# Reading side-chain swaps in a minibinder against a FabA-like domain protein

The target, a FabA-like domain protein from Prevotellaceae: MKLESNFYSIMAYDERPEGAVVRLKLNGEHEIYRAHFPGQPVTPGVCMVQMLTELVEKRLERKLLLRGAKNIKFLSLLTPENEPMFSFGYKTNLGENGVRQYTVKADISDENQTYAKLSLIYE

The starting binder, 71 residues long: DPFEGLVELLPVQEGDNLYVLVLTKKGNLVAVPPEEMEKFLKRKIKEGKDKKKYKRMYKFFKKIMKLAKKQ

Predicted structure:
Amino acid sequence: MKLESNFYSIMAYDERPEGAVVRLKLNGEHEIYRAHFPGQPVTPGVCMVQMLTELVEKRLERKLLLRGAKNIKFLSLLTPENEPMFSFGYKTNLGENGVRQYTVKADISDENQTYAKLSLIYE
Amino acid sequence: DPFEGLVELLPVQEGDNLYVLVLTKKGNLVAVPPEEMEKFLKRKIKEGKDKKKYKRMYKFFKKIMKLAKKQ
């Protein structure tokens, strides 16, 4: 499912060379929060991955296929009350089959804490 | 079993097909067909270990798949 506009909103999208820095607002009213943690909502890790995918697709202006993760670290709980910044960079390589791949490294954080560090592989 | 230590799931779109993105306790990230996710959850409920957890996950899976199909 696409999460933009219903699970989160983009507050600022600052393009960088081969990357971006993006500030988001989360929707605490979303069904995902009610179903996962009805008493204390926490953003699922799979949602953070999908949000990053959508932000990278916007930067590259193309659809991406998630092929795997080099590394995933969840360091702090991200709640809908937090205002996270997604800072990511990508590198382009040729994969085994000659298909273009993107290696994406991202930090999800604010001025007080780091929520996650993601290193993902896309085609 | 690609679902060993299942923690989280989210339906994702790949072209015209809907898949389920799965995160495990070890940090494995895989995309699987919804049919395989449904089979897994039903099996875990039948087995009885952590039944409340898997019933909750199954209820979530059905609801979120329905929402994803409406997009």

The site included a largely nonpolar stretch of the target (Val46, Val49, Leu65, Leu66, Ala69, Ile72 and Phe74), which faced the binder's three strands. The binder's second helix lay against target Glu31, Ile32, Ala35 and His36, while its first strand and tail both reached the target's N-terminus. Nothing here was measured in an experiment: the structures and binding effects were all computational predictions.

## 1. E14A and A31L

E14A with A31L on the target: a probable improvement over the start. Binder Glu14 had rested against target Leu65, which alanine only grazed. On the third strand, binder Ala31 had made no lasting contact, whereas leucine just reached target Leu65 and Leu66. Binder Pro11 also lost its packing against target Met1.

Removing a charge and adding hydrocarbon beside two leucines both made chemical sense, but their effects could not be separated. The pair was carried forward as the running best.

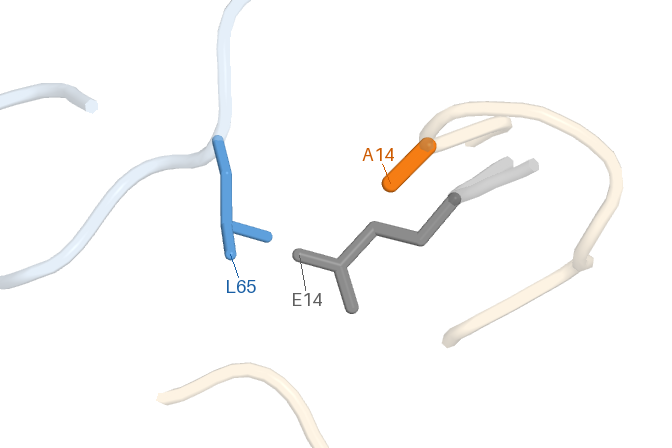
E14A beside target Leu65, with the old side chain in gray, the new one in orange and the target in blue. These views use one predicted model apiece and draw its polar contacts as dashes; only those that persist from model to model count as bonds in the text.

## 2. L10F, L67H and Q71S

Were the binder to take on L10F, L67H and Q71S, the predicted result would be a large loss of binding. Binder Leu10 had nestled among target Met1, Val46, Cys47 and Gln50. Binder Leu67 had touched target Glu31, and the tail's Gln71 had met target Met1 and hydrogen-bonded to the Lys2 backbone.

The variant could not be placed reliably. A rigid ring may have crowded position 10, though either of the other swaps could have contributed.

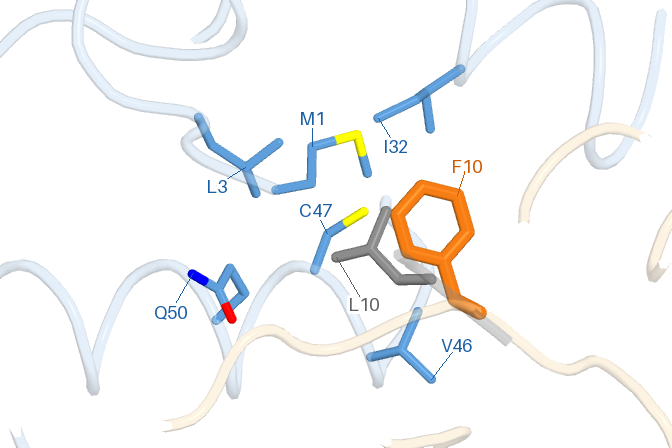
L10F among target Met1, Leu3, Ile32, Val46, Cys47 and Gln50.

## 3. V30N

With V30N made, binding was predicted to be far better. Neither valine nor asparagine at this third-strand position kept any contact with the target. Elsewhere, binder Leu31 settled against target Leu66, and target Ile32 gained contact with binder Phe60 while losing binder Ile64.

An indirect effect on how the strand sat was plausible, but the contacts did not explain so large a gain. Asn30 joined the running best.

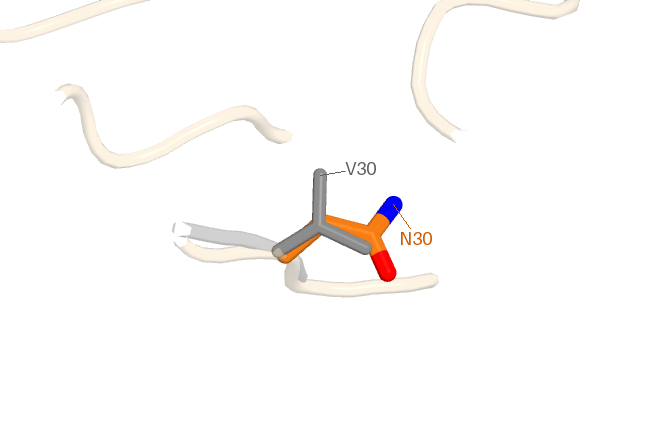
V30N on the binder, with no target residue near enough to be drawn.

## 4. L67F and A68L

L67F with A68L on the target: a probable impairment, and a large one. In the running best, binder Leu67 and Ala68 on the second helix both leaned on target Met1. Leu68 kept that contact, but Phe67 found no steady partner, and binder Gln71 lost its hydrogen bond to target Lys2. Two bulkier neighbors may have displaced the end of the helix.

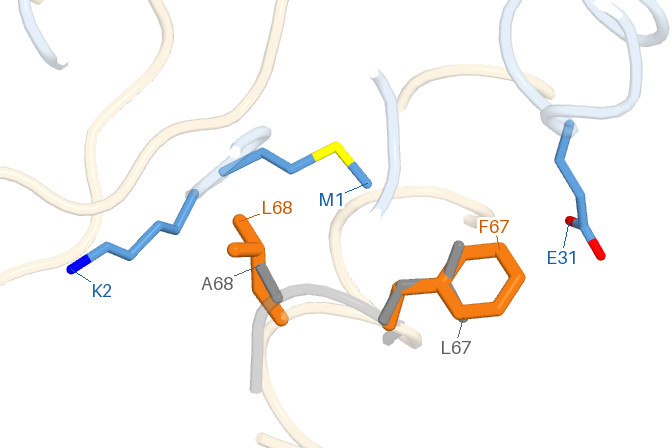
L67F and A68L near target Met1, Lys2 and Glu31.

## 5. V12K

Were the binder to take on V12K, a loss of binding would be expected. On the first strand, Val12 had sat against target Gln50, and lysine hydrogen-bonded to it instead. Binder Pro11, Leu21 and Leu23 picked up contacts, but Leu21 left target Val49 and binder Leu31 left target Leu66. An added hydrogen bond apparently did not pay for the disturbed packing.

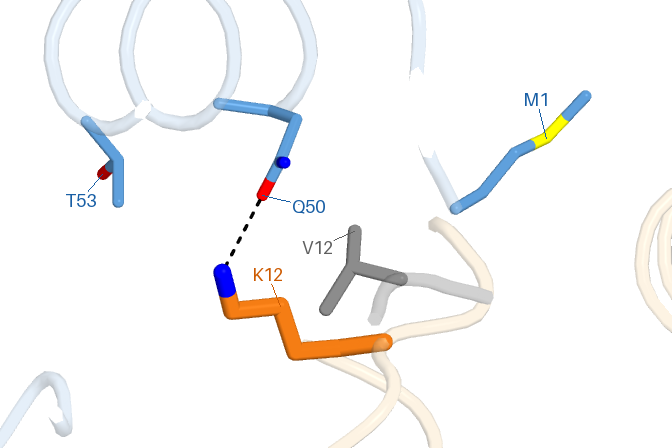
V12K with target Met1, Gln50 and Thr53.

## 6. L67K

With L67K made, binding was likely to be far poorer. Binder Leu67 had lain against target Met1, and the lysine variant had no dependable modelled position on the target. This swap came alone, so it showed that position 67 mattered to the prediction. A flexible, charged side chain was presumably a poor substitute for leucine's compact nonpolar surface.

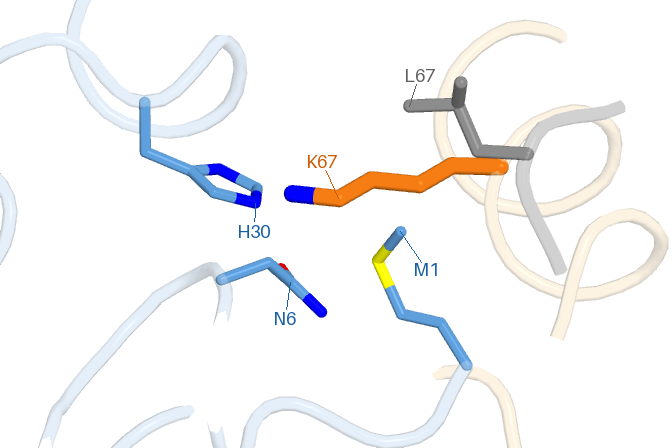
L67K laid onto the earlier design's pose, near target Met1, Asn6 and His30.

## 7. E8Q and Y19F

E8Q with Y19F on the target: probably a severe impairment. Like binder Glu8, Gln8 touched target Pro44 and Val46 and hydrogen-bonded to the backbone of Gly45 and Val46. On the second strand, Tyr19 had brushed target Leu65, and phenylalanine lost even that.

The contacts hardly explained the drop. Target Gly45 and Val46 began a helix, where backbone amides often favor a negative charge, so neutralizing Glu8 may have hurt. The missing tyrosine hydroxyl could not be ruled out.

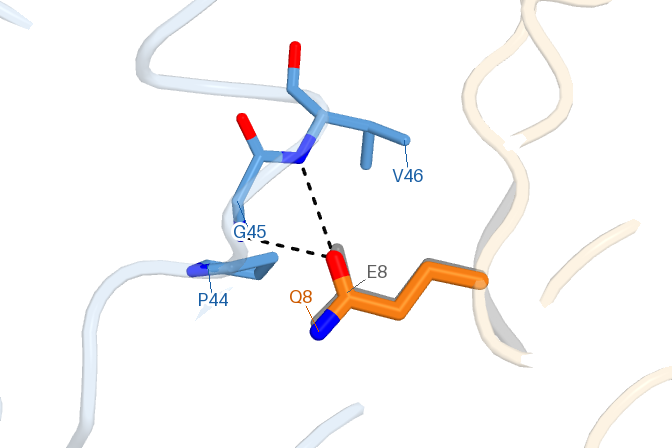
E8Q beside target Pro44, Gly45 and Val46.

## 8. L31V

Were the binder to take on L31V, the computed result would be weaker binding. Binder Leu31 had spanned target Leu65 and Leu66, while the shorter valine reached only Leu66. Valine is nonpolar and generally suits strands, which suggested that reach was what this position needed.

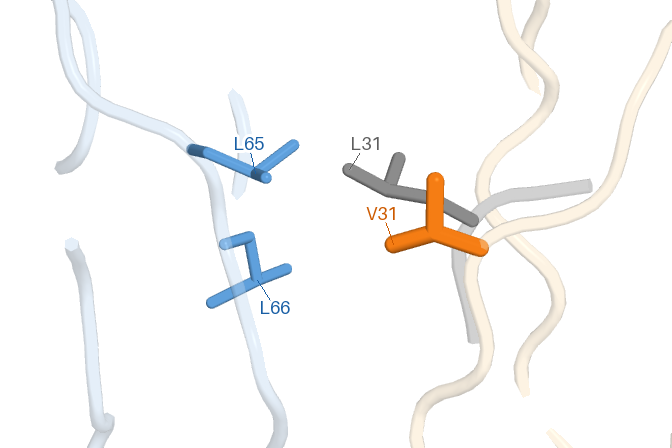
L31V facing target Leu65 and Leu66.

## 9. L10S, V12A and F60Q

With L10S, V12A and F60Q made, binding was likely to be much poorer. Binder Leu10 had covered target Val46, Cys47 and Gln50, with binder Val12 also on Gln50. From the second helix, Phe60 had pressed against target Ile32, Ala35 and His36.

No trustworthy complex emerged. Stripping nonpolar surface from both strand and helix probably cost too much, though no single swap could be blamed.

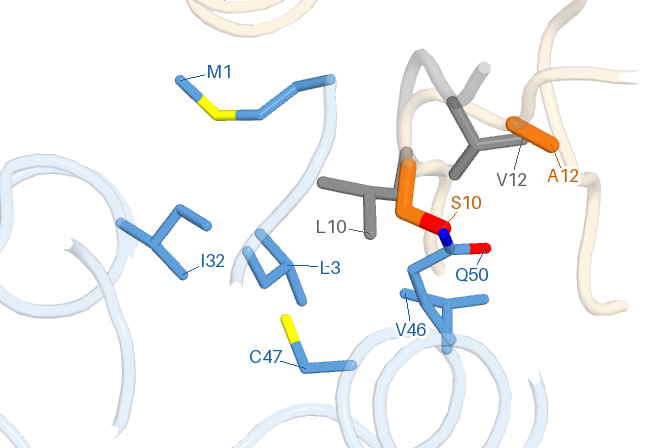
L10S and V12A laid onto the earlier design's pose, with target Met1, Leu3, Ile32, Val46, Cys47 and Gln50.

## 10. L21F, R56T and L67H

L21F, R56T and L67H on the target: a probable major impairment. On the binder's second strand, Leu21 had fitted against target Val46 and Val49. Binder Leu67 had met target Met1, while binder Arg56 had no regular partner.

The variant's placement was too uncertain to read new contacts. Crowding by Phe21 and the more polar His67 were both candidates, as was threonine's low helix propensity at 56.

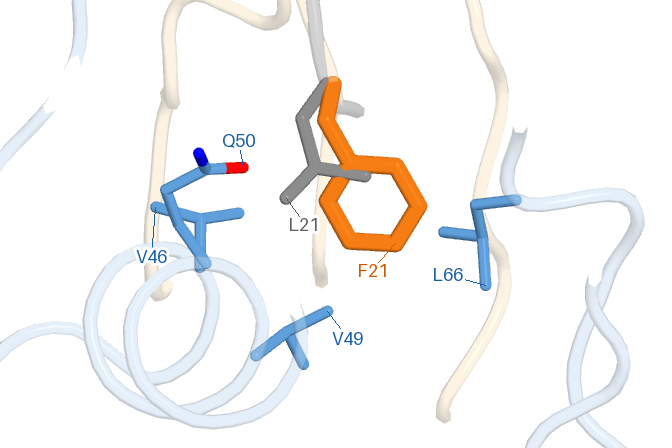
L21F laid onto the earlier design's pose, among target Val46, Val49, Gln50 and Leu66.

## 11. E8D

Were the binder to take on E8D, the model pointed to a loss of binding. Aspartate still touched target Val46, but gave up Pro44 and the backbone hydrogen bonds to Gly45 and Val46, bonding to target His36 instead. Binder Leu10 and Leu23 gained contacts, while binder Phe60 lost target Ile32. The charge was unchanged, so glutamate's extra methylene seemed necessary to deliver it to the backbone.

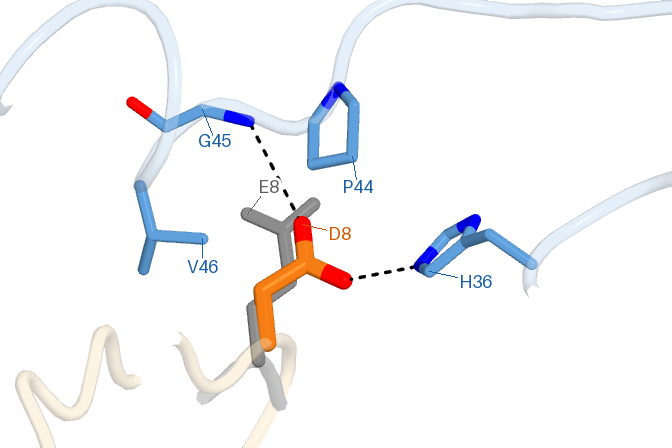
E8D with target His36, Pro44, Gly45 and Val46.

## 12. G27I

With G27I made, binding was likely to be comparable. On the third strand, Gly27 had only skimmed target Ala69 and Ile72, whereas isoleucine made fuller contact with Ile72 and Phe74. However, binder Leu29 lost target Ala69 and binder Phe60 lost target His36. The gains and losses may have cancelled, and the running best kept glycine.

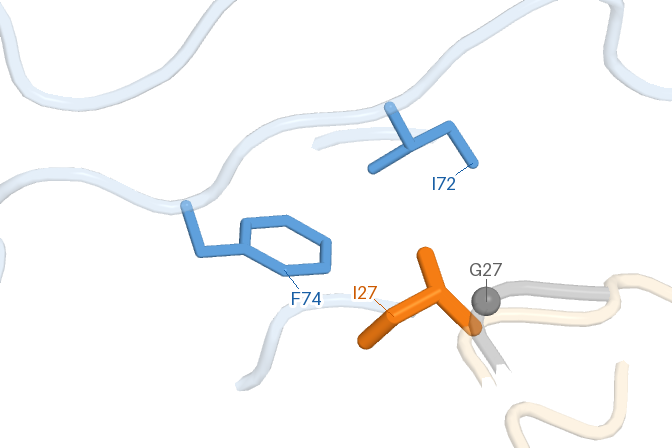
G27I next to target Ile72 and Phe74.

## 13. L29A and L31A

L29A with L31A on the target: probably a heavy impairment. Binder Leu29 had been tucked among target Val49, Leu66, Ala69 and Ile72, with binder Leu31 alongside on target Leu65 and Leu66. The double alanine gave no convincing bound arrangement, presumably because two methyl groups could not cover that hydrophobic patch.

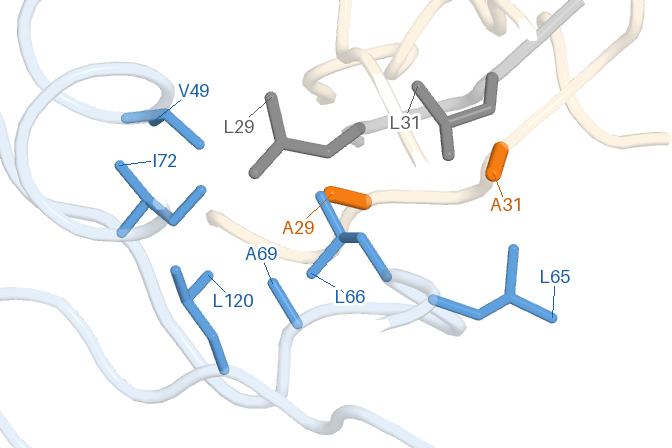
L29A and L31A opposite target Val49, Leu65, Leu66, Ala69, Ile72 and Leu120.

## 14. K63A and L67M

Were the binder to take on K63A and L67M, binding would be expected to weaken. Binder Lys63 had lain along target Glu31 and formed a salt bridge with it, and alanine did neither. Binder Met67 kept leucine's contact with target Met1 and added Glu31, while binder Phe60 slipped off target His36. The missing charge pair was a reasonable suspect, but it was not tested alone.

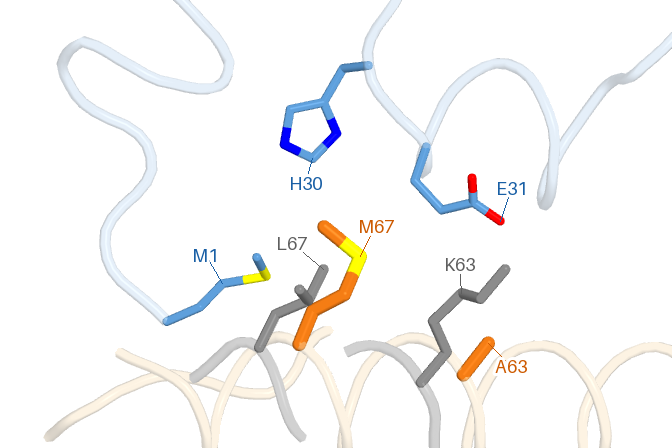
L67M and K63A near target Met1, His30 and Glu31.

## 15. E8I and L29I

With E8I and L29I made, binding was likely to be far poorer. The binder could not be positioned with any certainty. An isoleucine side chain had no way to replace binder Glu8's hydrogen bonds to target Gly45 and Val46. At binder position 29, branching nearer the backbone may also have spoiled leucine's fit among target Val49, Leu66, Ala69 and Ile72.

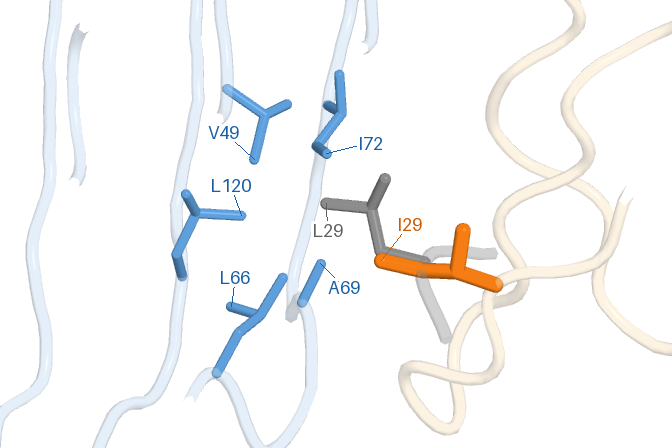
L29I among target Val49, Leu66, Ala69, Ile72 and Leu120.

## 16. D1S, Y19R and K70A

D1S, Y19R and K70A on the target: a probable improvement. Binder positions 1 and 70, at the N-terminus and on the second helix, held no lasting target contact before or after. Arg19 gave up tyrosine's faint touch on target Leu65. The contacts left the gain unexplained, though surface charge or the binder's own fold might have played a part. All three swaps entered the running best.

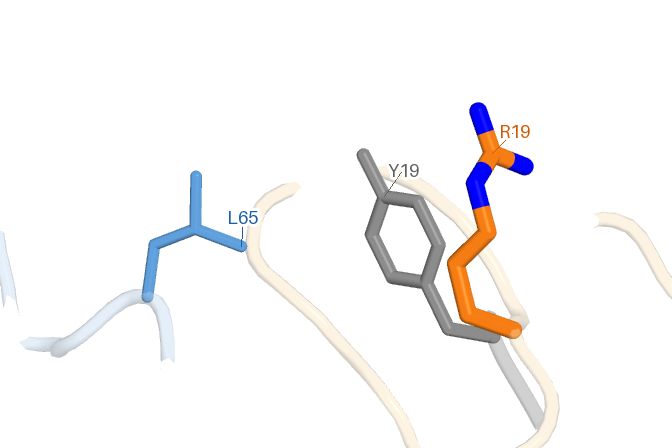
Y19R near target Leu65.

## What the predictions favored

The best design overall was variant 16, carrying D1S, E14A, Y19R, V30N, A31L and K70A. It was predicted to bind far better than the start, with a confidently modelled interface.

Its sequence: SPFEGLVELLPVQAGDNLRVLVLTKKGNLNLVPPEEMEKFLKRKIKEGKDKKKYKRMYKFFKKIMKLAKAQ

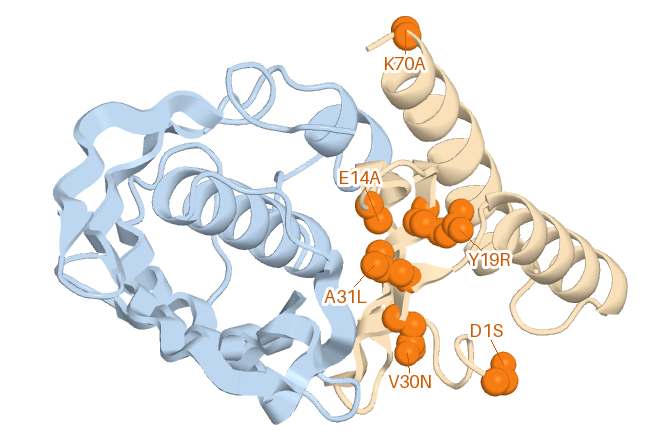
The whole final complex, with the target in pale blue, the binder in pale orange and side chains that differ from the start as orange spheres.

The predictions favored an aliphatic face on the binder's strands: Leu10, Val12 and Leu21 against the target helix around Val46 and Gln50, and Leu29 and Leu31 around target Leu66. Single swaps supported valine over lysine at 12 and leucine over valine at 31, while the evidence for the others came from combined swaps. Binder position 8 did best as glutamate, long enough to hydrogen-bond to the backbone of target Gly45 and Val46.

On the binder's second helix, the favored set was Phe60 against target Ile32, Ala35 and His36, Lys63 paired with target Glu31, and Leu67 near target Met1 and Glu31. Of these, only 67 was tested alone. Binder Asn30 was strongly favored despite having no steady target contact.

The predictions argued against lysine at 12 or 67, shorter side chains at 8 or 31, and combinations that shrank the interface leucines or replaced them with rings. New contacts offered no predicted advantage at 8, 12 or 27, where they came at the expense of existing ones.